A lone phenylalanine marked this site on the target, a bacterial polymer-forming cytoskeletal protein. It lay on one of two short strands near the N-terminus, joined by a glycine-rich loop. All structures and binding effects described here were computed predictions, not measurements.

Target sequence: MSEGNPKGNLFVGAGVTANGTMTAPGLIVIDGAVDGVLNASAIDITRNGIVKGETTATNIRVAGQLMNTSTAHQSLLIEATGEVTGDITYGDLEIQKGGNISGTIISTPPKR

Starting minibinder sequence: MIVREKVGGFIVEYELDDDDSPLLLRLDPDEDEDEYSDEIFVEINMDDYSAEVYFPKKGILLLFYLEDDEPIVEIIRN

The binder met both strands edge to edge. L23, L25 and L27 of its third strand made backbone hydrogen bonds with target N9, F11 and G13, while I40, V42 and I44, in and beside its fifth strand, paired with target T17, N19, T21 and T23. Each mutant was compared with its parent, the best design up to then.

After L24->Y, E39->T and I44->Q, the binder was predicted to bind more loosely. In the parent, L24 lay against target F11, E39 hydrogen-bonded to target N19, and I44 touched target L10 and M22. The mutant could not be placed reliably. A polar amide may have suited that greasy pair poorly, but blame could not be assigned.

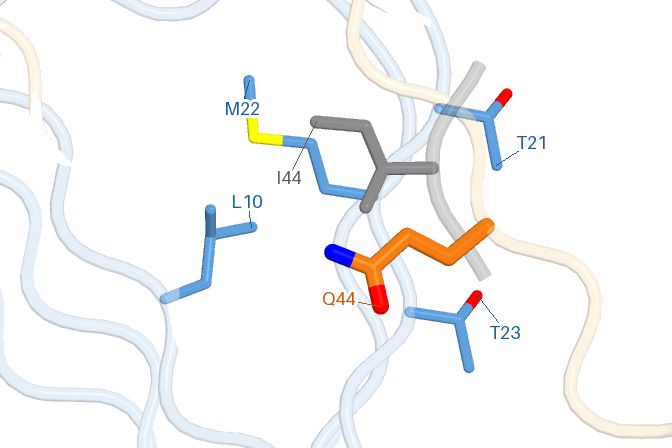
Binder I44->Q overlaid on the parent's pose near target L10, T21, M22 and T23, with the old side chain gray, the new one orange and target residues blue. In every panel, a dashed line is a polar contact in that particular model; the text follows the consensus of the predictions, so the two can differ.

Introduced into the fifth strand, F41->Y was a neutral change for predicted binding. Either ring rested against target N19, and the added hydroxyl found no target partner. Elsewhere, binder L24 lost touch with target F11.

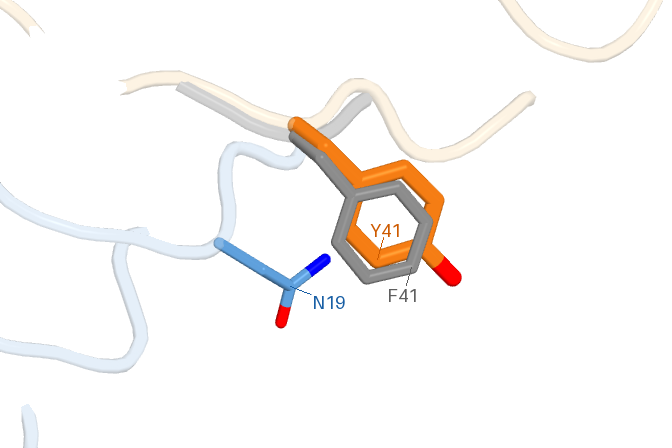
Binder F41->Y beside target N19.

The loop substitution Y36->F left modelled binding about where it was. The tyrosine had only grazed target G15, and the phenylalanine sat more closely against it, evidently to little effect.

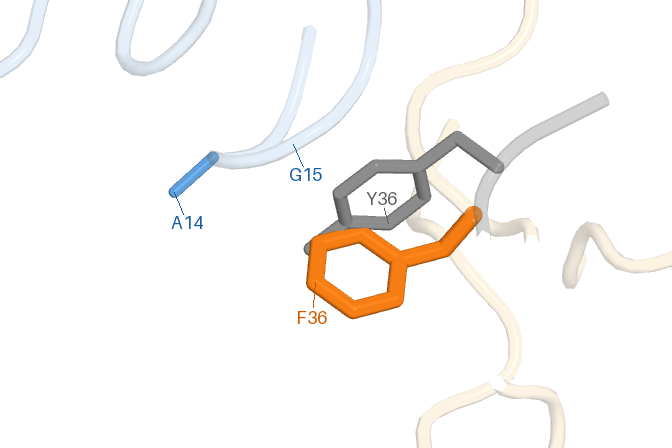
Binder Y36->F near target A14 and G15.

Given L23->W and V42->I, the mutant was expected to fall short of the parent. L23 had lain against target K7 and paired with the backbone of target N9, whereas tryptophan held no lasting contact. I42 kept the valine's backbone bonds and its contacts with target A18, G20 and M22. Suspicion therefore fell on the bulky indole, though it was not tested alone.

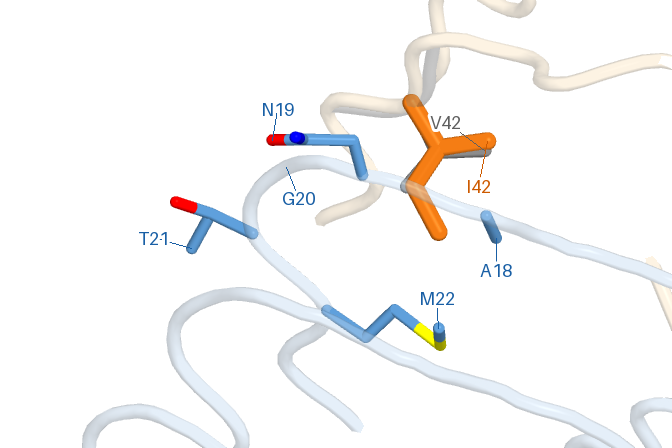
Binder V42->I beside target A18, N19, G20, T21 and M22.

After D48->E, the binder was predicted to bind as before. Neither acid at this loop position engaged the target consistently.

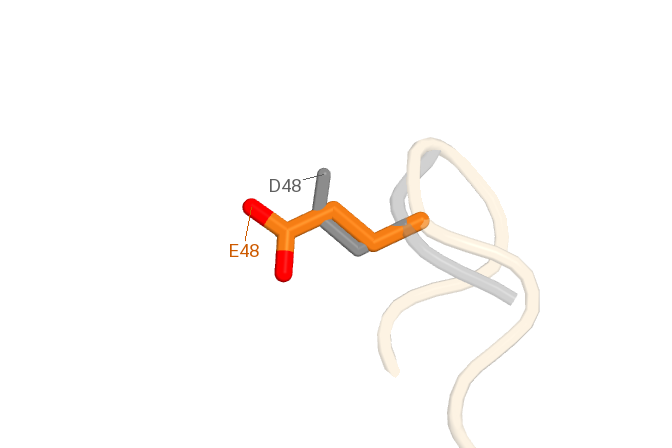
Binder D48->E, with no target residue near enough to draw.

Made together in the third strand, S21->G and L24->N improved predicted binding. Glycine brushed target K7, where serine had made no regular contact. Asparagine traded the leucine's contact with target F11 for hydrogen bonds to the backbone of target G8 and N9, while binder M46 left target G8. A short amide suits exposed peptide groups, which may have helped, although the glycine could have contributed too. This mutant became the parent.

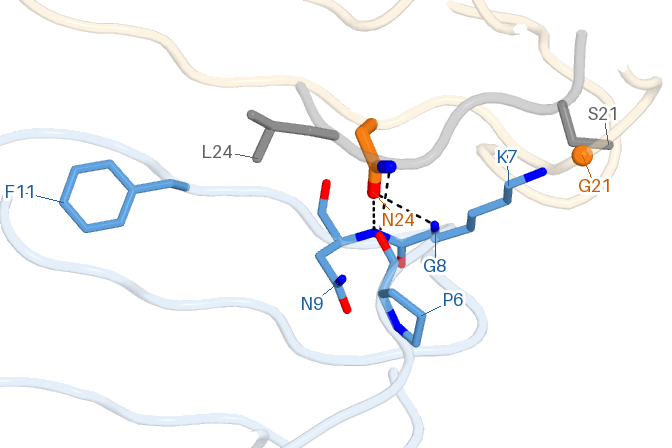
Binder L24->N and S21->G near target P6, K7, G8, N9 and F11.

The pair P22->D and R26->K greatly impaired modelled binding. Binder P22 had rested against target G8 and P25, and binder R26 against target F11. The mutant had no dependable placement, so its contacts offered no explanation.

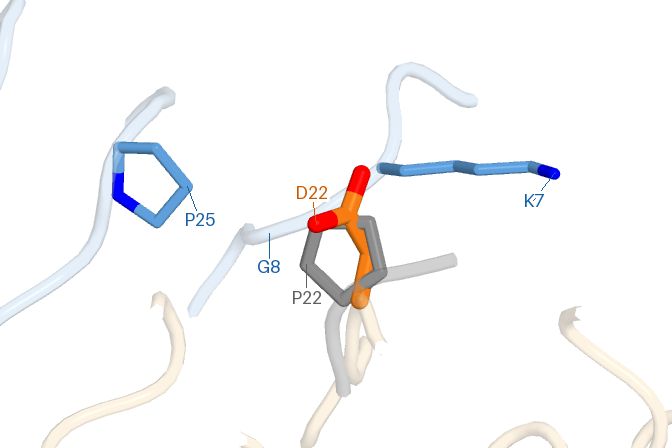
Binder P22->D near target K7, G8 and P25.

Given I44->P, the mutant was expected to fall far below the parent. The isoleucine had touched target M22 and paired with the backbone of target T21 and T23; with proline, the binding geometry was uncertain. Proline lacks an amide hydrogen and fits strands poorly, so it probably broke that pairing.

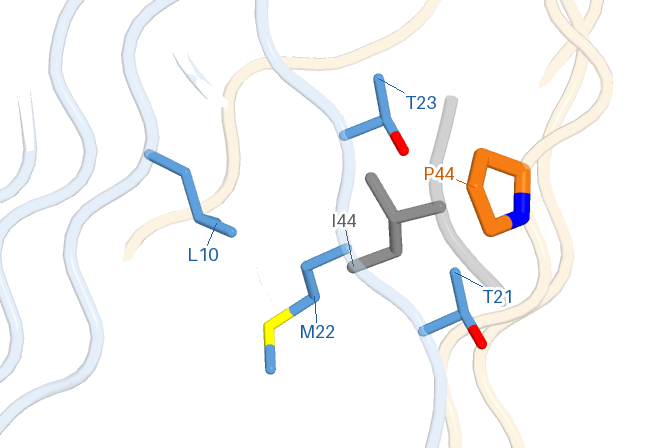
Binder I44->P superposed on the parent's pose near target L10, T21, M22 and T23.

After R26->K, F41->D and E43->L, the binder was predicted to bind tighter. Lysine kept the arginine's contact with target F11. Aspartate hydrogen-bonded to target N19, which the ring had merely leaned on, and leucine covered target T21, which glutamate had scarcely reached. Binder L27 also gained target V16, and binder N24 exchanged its bonds to the target backbone for contact with F11. A polar partner for an amide and a nonpolar one for threonine's methyl made chemical sense, but no substitution was isolated. All three were carried forward.

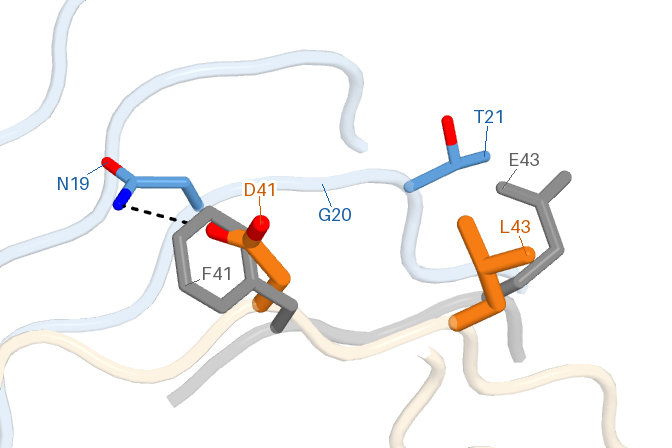
Binder E43->L and F41->D beside target N19, G20 and T21.

In this new parent, K26->F was a severe setback for predicted binding. The ring still met target F11, but binder N24 lost that residue, binder L27 lost target V16, and binder D41 lost its bond to target N19. New contacts at binder N24 and V42 did not compensate. A rigid ring may have fitted beside F11 less easily than the flexible chains of lysine and arginine.

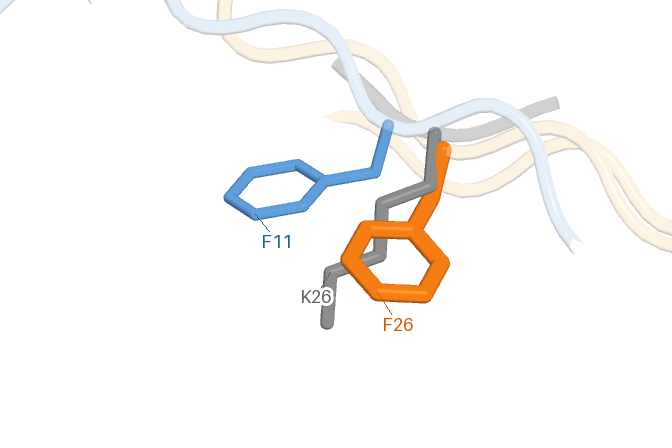
Binder K26->F against target F11.

The loop substitution D20->N did not appreciably move modelled binding. Aspartate had touched target S2 and asparagine did not stay in contact, suggesting that the target's tail added little.

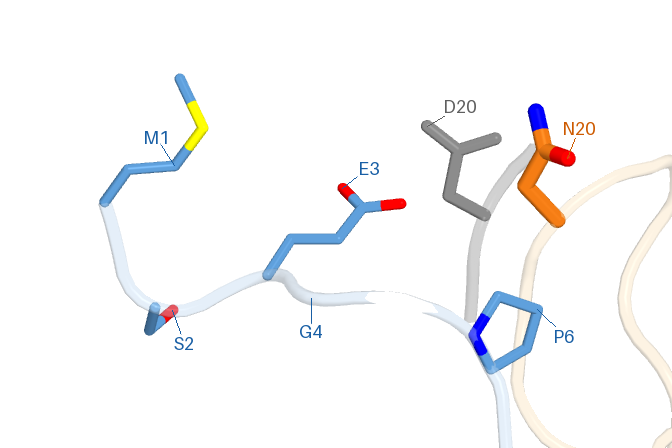
Binder D20->N near target M1, S2, E3, G4 and P6.

Given L27->Q, the mutant was expected to bind less well than the parent. Leucine had lain against target V16 and paired with the backbone of target F11 and G13; glutamine only touched target G15. The strand slipped along the target, with binder L23 now pairing with F11 and binder L25 with G13. The nonpolar side chain had apparently helped hold it in register.

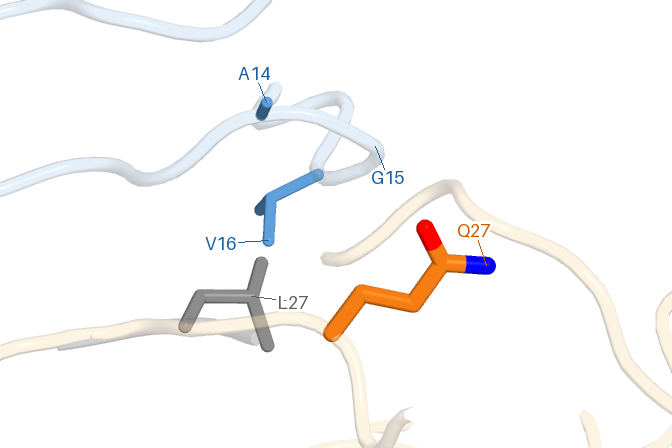
Binder L27->Q near target A14, G15 and V16, with the parent laid onto the mutant's pose.

After E39->Q and D47->K, the binder was predicted to bind far more loosely. Glutamine stayed near target T17 and N19 but lost the glutamate's hydrogen bond to N19. Lysine reached target T23 and P25, where aspartate had skimmed G8 and P25, and binder L27 lost target V16. Both substitutions removed negative charge, but neither was isolated, and the contacts hardly explained so large a drop.

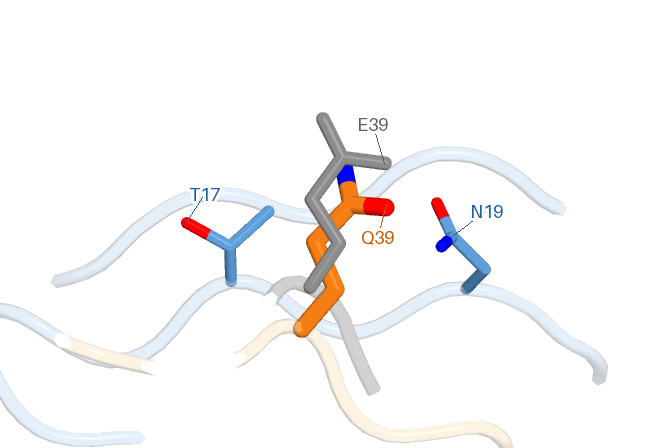
Binder E39->Q beside target T17 and N19.

Introduced together, L23->I and V42->T were a major setback for predicted binding. Binder L23 had paired with the backbone of target N9, and binder V42 with that of target N19 and T21. The mutant lacked a trustworthy pose. Altered branching or a hydroxyl facing nonpolar neighbours could have been responsible, since each paired strand was changed.

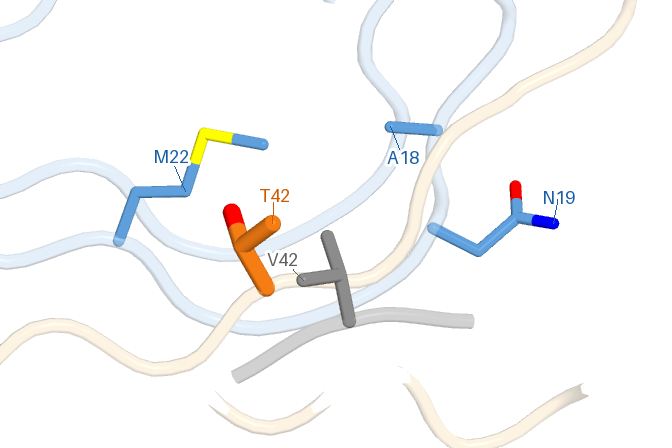
Binder V42->T overlaid on the parent's pose near target A18, N19 and M22.

Made alone, P22->D strengthened modelled binding. Aspartate retained the proline's contact with target K7 and added hydrogen bonds to the K7 backbone and to target N9. Binder L23 also paired with K7, so removing proline may have let the strand pairing extend. The earlier mutant combining D22 and K26 had fared badly, but it lacked D41 and L43, suggesting that the background mattered. D22 was kept.

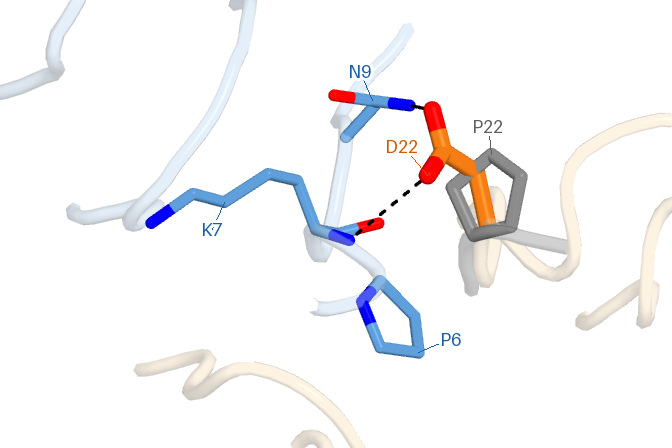
Binder P22->D beside target P6, K7 and N9.

Given D28->K, the mutant was expected to surpass the parent. Aspartate had grazed target G13 and V16, and lysine only grazed V16, so direct contact did not explain the gain. The pose shifted, however: binder Y36 and D38 formed backbone bonds with target T17 and binder S37 settled against it, while binder E39 let go of target T17 and N19, and binder I40 of T17. The substitution was retained.

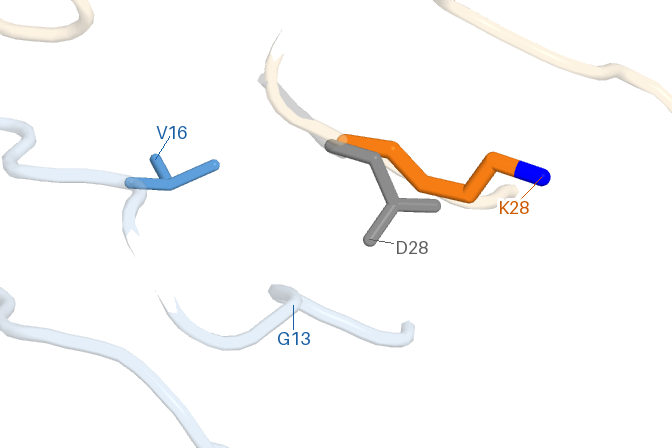
Binder D28->K near target G13 and V16.

This mutant was the best overall, with a confidently modelled interface and predicted binding far above the starting design's. It carried S21->G, P22->D, L24->N, R26->K, D28->K, F41->D and E43->L.

Final sequence: MIVREKVGGFIVEYELDDDDGDLNLKLKPDEDEDEYSDEIDVLINMDDYSAEVYFPKKGILLLFYLEDDEPIVEIIRN

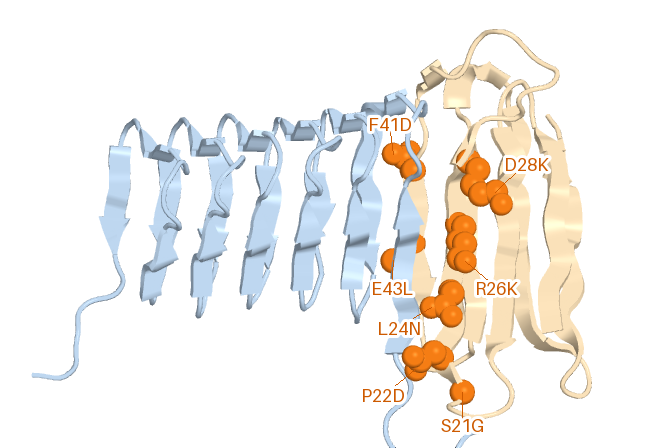
The final complex, with the target pale blue, the binder pale orange and side chains that differ from the start as orange spheres.

The predictions favored a binder that paired with both target strands: binder L23, L25 and L27 along target K7 to G13, and binder Y36, D38, I40, V42 and I44 along target T17 to T23. Nonpolar side chains accompanied that pairing, with binder L25, V42 and I44 against target L10, binder V42 against M22, and binder L27 against V16. Short polar residues at binder positions 22, 24 and 41 supplied hydrogen bonds, binder L43 covered target T23, and lysine was preferred to aspartate at binder position 28. Several of these choices were supported only in combination.

The models disfavored proline at binder position 44, glutamine at 27 and an aromatic ring at 26, where a flexible lysine suited target F11. Paired changes at binder positions 23 and 42, or 39 and 47, also called for caution, while conservative substitutions in the loops at 20, 36 and 48 made little predicted difference.